Mutation notes on an antibody Fv against a Microcystis head-tail joining protein

The target is a head-tail joining protein from Microcystis, possibly a single domain of it. Every structure and outcome here is a model prediction, not an experimental result.

Target sequence: MLNENLDTFLDLDHFAVTATLGNVAVKVIFDDTFAAFELGAEGRSITAFGKSSDLINVSHGDGIEVNGIDYVVVGVQPQGDGAFTLLILKQQ

Starting Fv: VH: EVQLQQSGPELVKPGASVKISCKASGYSFNYYFMNWVKQSHGKNLEWIGLIFPRNGKTRYNQKFKGKATLTVDKSSRTAYMELLSLTSEDSAVYYCARSDPFESGFDVWGAGTTVTVSS VL: DIQMTQTTSSLSASLGDRVTISCRASQDIDDNVHWYQQKPDGTVNLLIFYADRLQSGVPSRFSGSGSGTDYSLTISNLEQEDIATYFCQQLYSLPYTFGGGTKLEIK

Co-folded model of the target and the binder:
């Protein structure tokens, strides 16, 4: 499960990665090492940041697959005057 | 109105460094890439790199690694590019340009900053 | 690195003409090509993004087409303000790269 090569995981050729919401592929900026300035200073958050138009049907409890790993959405936050959406994720 | 205001022209000596600025207004600064582009002799455009202000991460064209350093100041909504160890080959016009991280081209450009390196 | 080639470096045309500027990528870039206009004063404007999508505020006489490796910018009914240099750019993969530009002049 964790055998992704470093180039793909680090996204050296692209900033965004493809994530899967059910059967639909969307581009997101994935971050699993980010300090939580935007969510408070208490700990790390796993996040997926994408266009609101791509994420319009995403709700708390939905599954999302990123880099071969399944996550559950535990938060949905509008960003950038609503143009972008931040998904707060938890690994199942 | 989305605007990128770049600092004024620089006349500098070989071996020095220069730091040029790009102040953004009219949009959510943190959520768009800030790109930097070099134009040599009024012709060739070369992408130098980008910074994503939201997380501070950068990507550089390998040609400019060690030459250029990209930073941001979120509170002033300003992007910076520092050029090191200047030579005559660094004389150019440098642009900042915004891009959507997902689909768009560079939809807003600064007016450019002319850097002249002379002995 | 993906090379973007504009084989025509300079193009002369008359007011009212229809001109086409070509751009070829060294590999398939999945329509991730964008077109810019640089005015003589240095001002740069995005005209077309993702091969054929017109940027907001750009006159409809500008259009883009193409797929795979071959892309074109077309300007119909040429006007004096269209005197500029036109660049294609790919955003398919890093490093982002530009074509060498096509300078449009009025004869």
């Amino acid at each position: 499960m964790l055998n992704e090569n470093l180039d793909t995981f680090l996204d050296l050729d692209h900033f965004a990665v493809t994530a899967t919401l059910g059967n639909v592929a969307v581009k997101v900026i994935f971050d699993d090492t980010f300090a939580a300035f935007e969510l408070g200073a208490e700990g790390r958050s796993i996040t997926a940041f994408g266009k609101s138009s791509d994420l319009i049907n995403v709700s708390h409890g939905d599954g999302i697959e990123v880099n071969g790993i399944d996550y559950v959405v535990v938060g949905v936050q509008p960003q950038g005057d609503g143009a972008f959406t931040l998904l707060i994720l938890k690994q199942q | 109105e989305v605007q990128l205001q770049q600092s004024g022209p620089e006349l500098v000596k070989p071996g020095a460094s220069v730091k040029i600025s790009c102040k953004a207004s009219g949009y959510s600064f943190n959520y768009y890439f800030m790109n930097w582009v070099k134009q040599s002799h009024g012709k060739n455009l070369e992408w130098i790199g980008l910074i994503f202000p939201r997380n501070g991460k950068t990507r550089y064209n390998q040609k400019f690694k060690g030459k250029a350093t990209l930073t941001v100041d979120k509170s002033s909504r300003t992007a910076y590019m520092e050029l090191l160890s200047l030579t005559s080959e660094d004389s150019a016009v440098y642009y900042c340009a915004r891009s959507d991280p997902f689909e768009s081209g560079f939809d807003v450009w600064g007016a450019g900053t002319t850097v002249t390196v002379s002995s | 690195d993906i090379q973007m080639t504009q084989t025509t470096s300079s193009l002369s045309a008359s007011l009212g003409d229809r001109v086409t500027i070509s751009c070829r990528a060294s590999q398939d870039i999945d329509d991730n090509v964008h077109w810019y206009q640089q005015k003589p004063d240095g001002t740069v404007n995005l005209l077309i993004f993702y091969a054929d999508r017109l940027q907001s505020g750009v006159p409809s006489r500008f259009s883009g087409s193409g797929s795979g490796t071959d892309y074109s910018l077309t300007i119909s009914n040429l006007e004096q303000e269209d005197i500029a240099t036109y660049f294609c750019q790919q955003l398919y993969s890093l490093p982002y790269t530009f074509g060498g530009g096509t300078k449009l002049e009025i004869k």

Binder residues carry H: for the heavy chain or L: for the light chain, while target residues have no prefix. Numbering runs sequentially along each chain rather than by an antibody scheme.

The heavy chain makes most of the starting interface. In CDR-H3, H:F102 lies across the target strands bearing K27 to I29, F49 to K51, and F84, while H:E103 forms a salt bridge with K51. H:F52 in CDR-H2 meets F15, I29 and F49, and H:F33, H:L50, H:K57 and H:R59 also gather around F15, a loop residue. H:Y31 in CDR-H1 covers F49, Q79, G80 and F84. CDR-L3 reaches D13 and H14. Each variant is built on the best design so far, called the working design.

The effect of H:G105Y with L:Y92D on predicted binding is about neutral, so the starting design stays. H:105, in CDR-H3, has no stable contact as either residue. L:Y92 makes a backbone hydrogen bond to H14, whereas the aspartate only grazes it. H:E103 also stops packing against K51, at no evident net cost.

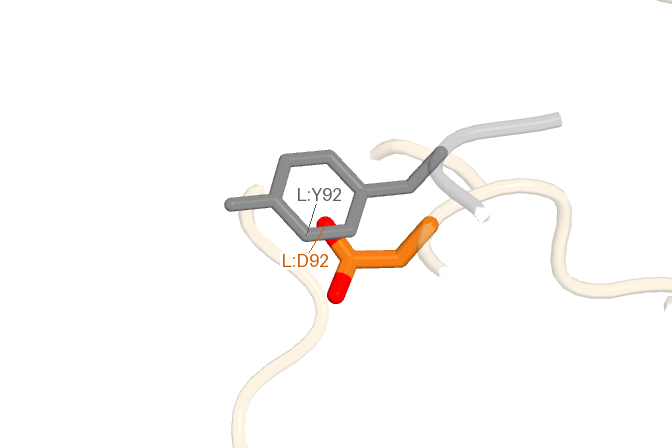
L:Y92D, with no target residue near enough to draw; close-ups show old side chains in gray, new ones in orange and target residues in blue. Here and below, any dashes link polar atoms that lie close in one sampled model; the text goes by what most predictions agree on, which may be fewer bonds.

Predicted binding change for H:S28N, H:F52W and L:S93E: a decrease. The variant has no reliable pose, so its contacts are unknown. Tryptophan may be too bulky among F15, I29 and F49, but the changes beside G80 (H:28) and D13 (L:93) could also contribute.

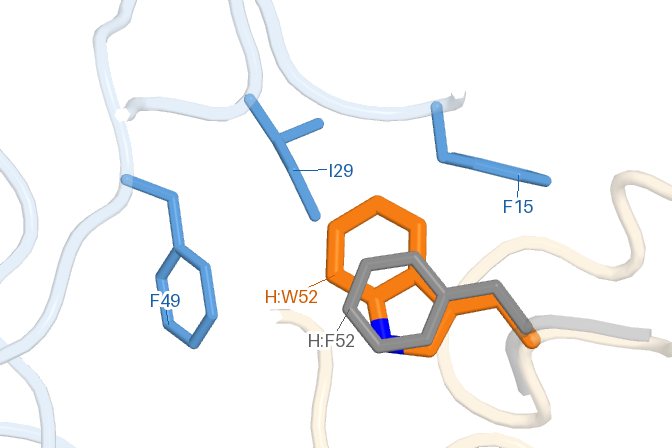
H:F52W laid onto the earlier design's pose, with F15, I29 and F49.

Benchmarked against the working design, H:D100W ranks far lower for predicted binding. The CDR-H3 aspartate only brushes F84, and with tryptophan the complex cannot be placed confidently. A large ring may crowd this spot or disturb the loop carrying H:F102.

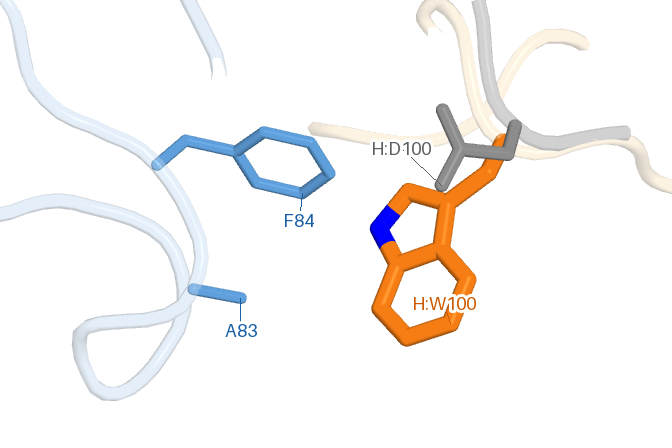
H:D100W laid onto the earlier design's pose, with A83 and F84.

The effect of H:Y31F, H:F33L and H:R54G on modelled binding is negative. H:F31 keeps the tyrosine's packing but, lacking a hydroxyl, loses its hydrogen bond to Q79. H:L33 still meets F15, while glycine gives up the contact of H:R54 with F49. The pose shifts, bringing H:P101 against F15 and breaking the H:E103 salt bridge to K51. No single loss can be blamed.

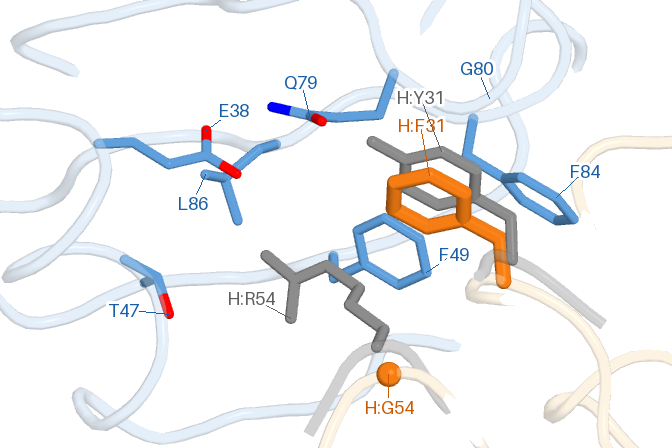
H:Y31F and H:R54G, with target residues including F49, Q79, G80 and F84.

Expected binding change for H:N55Q: essentially none, and it is not kept. This CDR-H2 asparagine has no consistent contact. The longer glutamine just reaches F15, I29 and D31, while H:R54 comes off F49, perhaps an even trade.

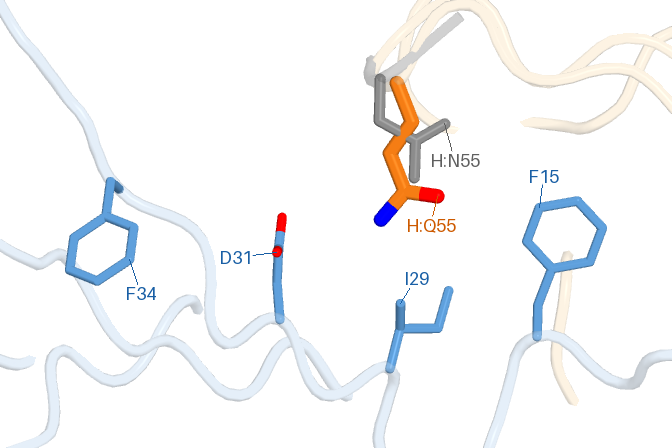
H:N55Q, with F15, I29, D31 and F34.

Against the working design, the variant with H:F33P, H:L50M and H:F52Y ranks about level for predicted binding and is set aside. All three positions leave F15 as the pose shifts. H:Y52 lies against L10, D11 and L12, H:M50 and H:R59 meet L12, and H:P33 skims it. H:R54 trades F49 for a salt bridge to D7. These new contacts may compensate for the old ones, so the tie says little about tolerance in the original pose.

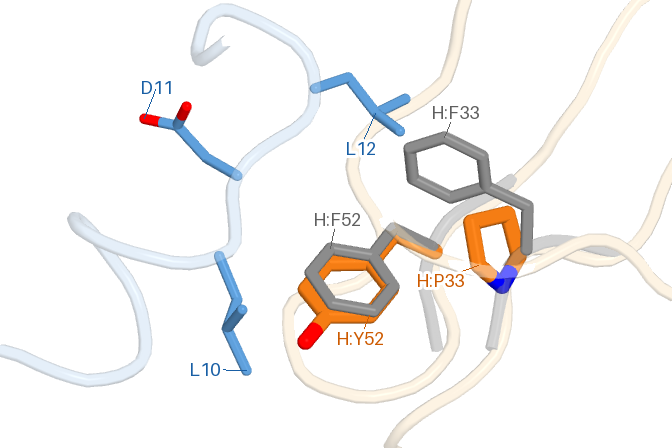
H:F52Y and H:F33P, with the old binder laid onto the new pose near L10, D11 and L12.

The effect of H:S28R with H:D100Y on computed binding is strongly negative, and no dependable pose emerges. Arginine replaces a small residue against G80, and tyrosine adds a ring near F84. The resemblance to H:D100W suggests trouble with bulk at H:100, though the arginine may share the blame.

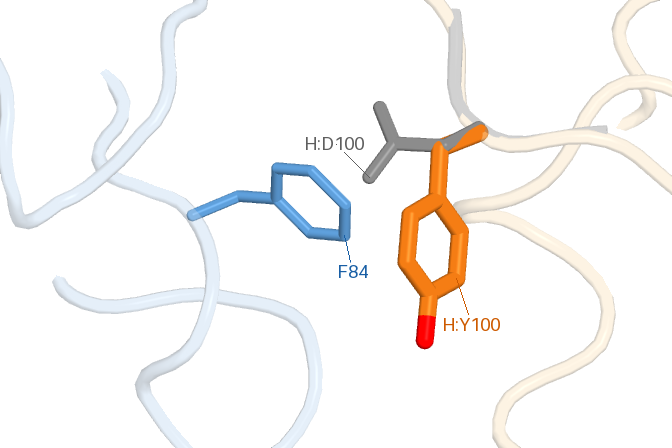
H:D100Y laid onto the earlier design's pose, with F84.

Predicted binding change for H:Y31P, H:K57R and L:Y92D: an increase, and all three enter the working design. Proline keeps F49 and F84 but gives up Q79 and G80. Where H:K57 rests on F15, arginine forms a salt bridge with D31 and a hydrogen bond to the F30 backbone, a job suited to its broad, charged guanidinium group. L:D92 again only grazes H14. H:D100 now packs against F84, and H:E103 loses its packing on K51. The new polar contacts are a plausible source of the gain, but no mutation is isolated.

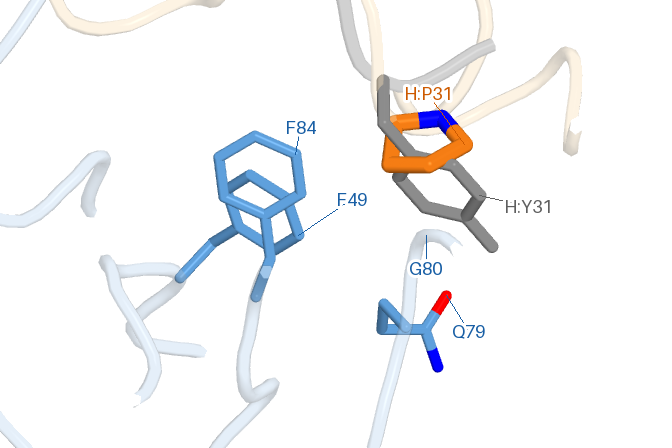
H:Y31P, with F49, Q79, G80 and F84.

Benchmarked against this new working design, H:F33R with H:F52S ranks lower for predicted binding. Both phenylalanines cover F15 and I29, with H:F52 also reaching F49. The variant adopts another pose, with H:R33 on L12 and H:S52 holding no lasting contact. Charged and small polar side chains are probably poor substitutes on this hydrophobic patch.

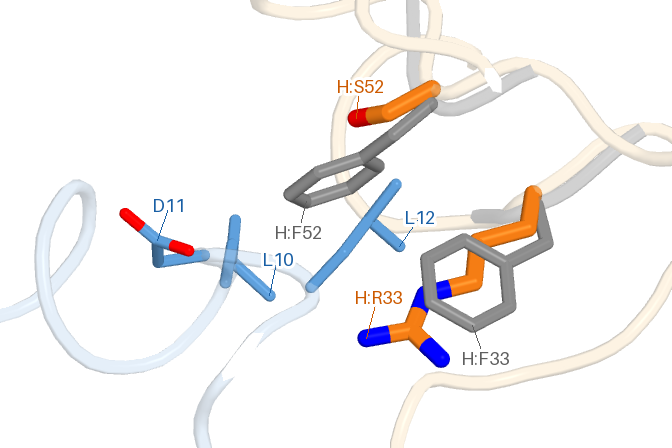
H:F33R and H:F52S, with the old binder laid onto the new pose near L10, D11 and L12.

The effect of H:F33I with H:R54Y on expected binding is negative. Isoleucine holds F15 but loses I29, which H:P101 picks up. Tyrosine drops the arginine's contact with F49 and scarcely reaches L86. Thinner coverage at either position could explain the decline.

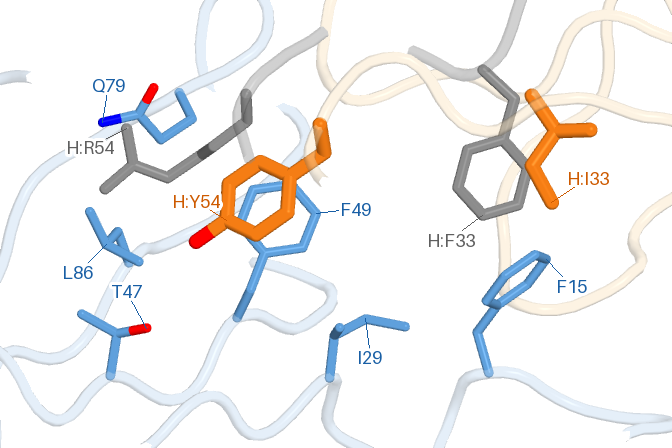
H:R54Y and H:F33I, with target residues including F15, I29, F49 and L86.

Modelled binding change for H:S28H, H:F33Y and H:L50M: a large decrease. The original residues touch G80, the F15 and I29 pair, and F15, respectively. The substitutions might crowd these sites, but without a trustworthy pose the cause stays open.

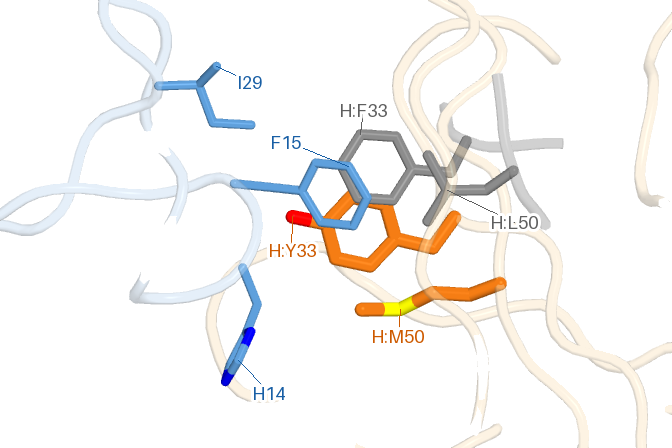
H:F33Y and H:L50M, with H14, F15 and I29.

Compared with the working design, H:F52D ranks lower for predicted binding. Aspartate keeps none of the ring's contacts with F15, I29 and F49. As the pose shifts, H:F33 leaves F15, H:R54 leaves F49 and H:R57 loses its bridge to D31, while L:Y50 finds K27. This lone mutation suggests that the ring holds its neighbors in register.

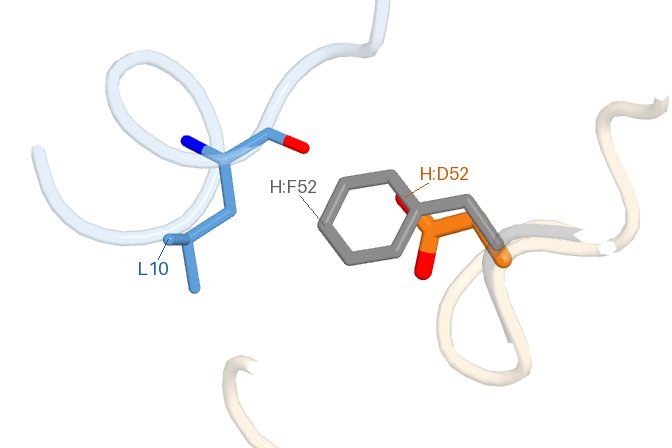
H:F52D, with the old binder laid onto the new pose near L10.

The effect of H:F52Q on predicted binding is strongly negative. In a different pose, glutamine hydrogen-bonds to the L10 backbone and lies against L12, abandoning the hydrophobic patch. The contacts do not explain why it fares worse than aspartate.

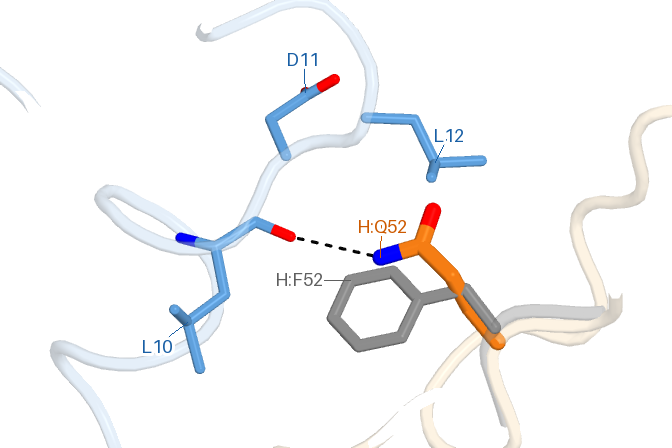
H:F52Q, with the old binder laid onto the new pose near L10, D11 and L12.

Computed binding change for H:G105Y with L:R53K: an increase, and both are carried forward. Neither the CDR-H3 position nor the CDR-L2 position touches the target consistently, before or after, so contacts offer no explanation. H:G105Y appeared earlier in a neutral pair, but on another background, which leaves the credit unassigned.

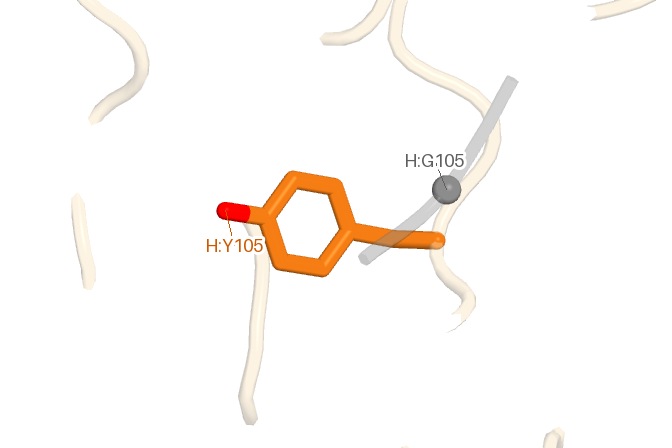
H:G105Y, with no target residue near enough to draw.

Benchmarked against the updated working design, H:F33L with H:F52D ranks far lower for modelled binding. No confident placement is found. Both rings covering F15 and I29 are gone, and losing H:F33 may compound the penalty already seen for aspartate at H:52.

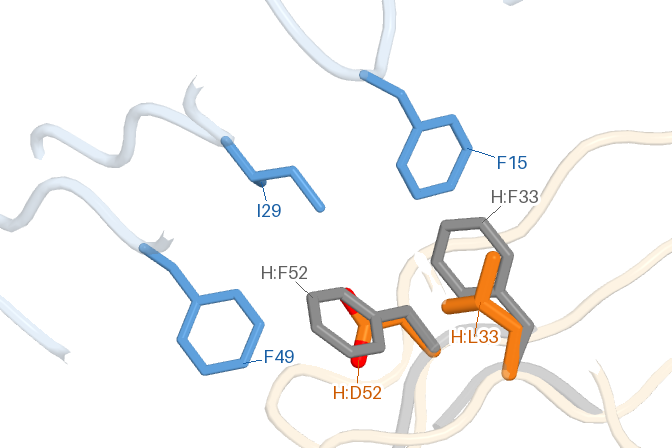
H:F52D and H:F33L laid onto the earlier design's pose, with F15, I29 and F49.

The effect of H:D100E on predicted binding is positive, and it joins the working design. Glutamate packs against F84 as aspartate does, keeping the charge while adding a methylene. Around it, H:P31 gains Q79 and both H:F33 and H:L50 gain H14, while H:P31 and H:F102 release F84. The extra reach may let the interface settle better without the bulk of a ring.

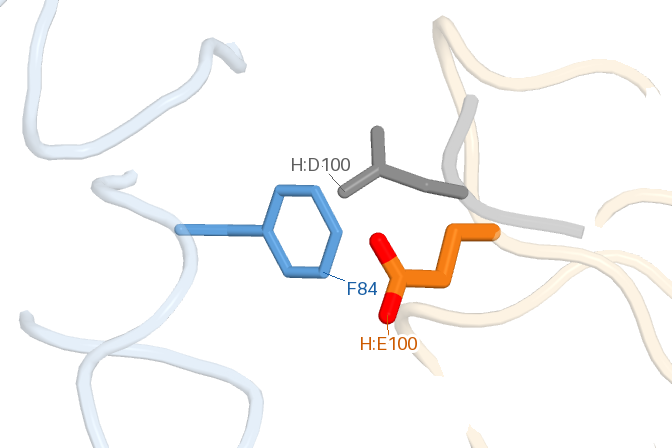
H:D100E, with F84.

Expected binding change for H:L50I, H:R57Y and H:T58F: a decrease. Isoleucine keeps F15 but loses H14, which H:F33 also leaves. Tyrosine stays on F15 but replaces the salt bridge to D31 with a hydrogen bond, and D31 also loses its bridge from H:R54 and its hydrogen bond from H:N55. H:T58 only brushes F15, whereas H:F58 reaches E4 and N5, and H:F102 regains F84. These additions apparently fail to offset the losses around D31 and H14.

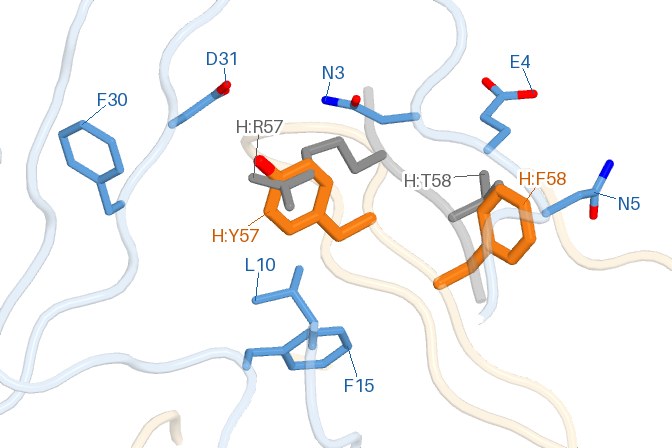
H:R57Y and H:T58F, with target residues including E4, N5, F15 and D31.

Against the working design, H:S28I with H:F52I ranks far lower for predicted binding. H:I28 packs against G80, which serine only skims, but H:I52 retains just F15, losing I29 and F49. H:P31 also leaves Q79, and H:F33 and H:L50 leave H14. Hydrophobicity alone seems insufficient at H:52 without the span of a ring, although H:S28I may contribute.

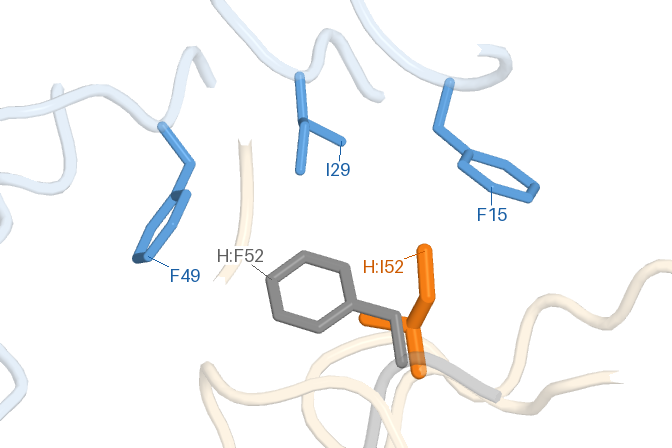
H:F52I, with F15, I29 and F49.

The best design overall carries H:Y31P, H:K57R, H:D100E, H:G105Y, L:R53K and L:Y92D. It ranks far above the start for predicted binding, and its modelled interface is confident.

Final Fv: VH: EVQLQQSGPELVKPGASVKISCKASGYSFNPYFMNWVKQSHGKNLEWIGLIFPRNGRTRYNQKFKGKATLTVDKSSRTAYMELLSLTSEDSAVYYCARSEPFESYFDVWGAGTTVTVSS VL: DIQMTQTTSSLSASLGDRVTISCRASQDIDDNVHWYQQKPDGTVNLLIFYADKLQSGVPSRFSGSGSGTDYSLTISNLEQEDIATYFCQQLDSLPYTFGGGTKLEIK

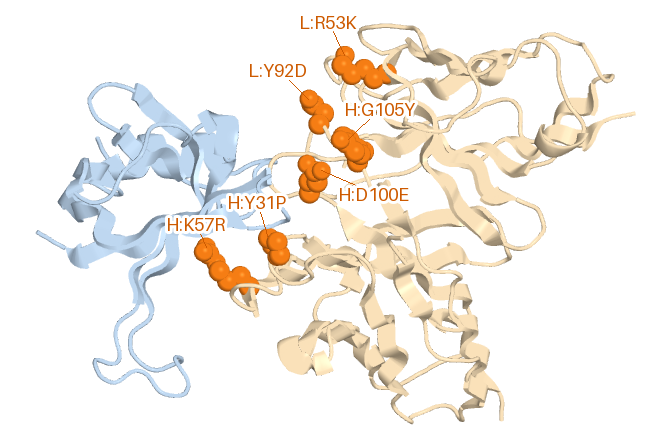
The whole final complex, with the target in pale blue, the binder in pale orange and side chains that differ from the start as orange spheres.

On this target, the predictions favor aromatic coverage of F15, I29 and F49. Phenylalanine at H:52 has the clearest support, with H:F33 and H:L50 beside it on H14 and F15. H:F102 spans the strands and H:E103 pairs with K51, though neither is tested by mutation.

Around that core, they favor positive charge and hydrogen-bond donors facing D31, supplied by H:R54, H:N55 and H:R57, and glutamate at H:100 against F84. H:R59 and L:Y96 hydrogen-bond to H14, and proline serves at H:31 against F49 and Q79.

The predictions argue against polar or smaller side chains at H:52 and large rings at H:100. Variants that enlarge H:S28, replace H:R54 or weaken the pairing with D31 also fare worse, though only in combination with other changes. Moving toward L10 to L12 at the expense of F15 brings a tie at best.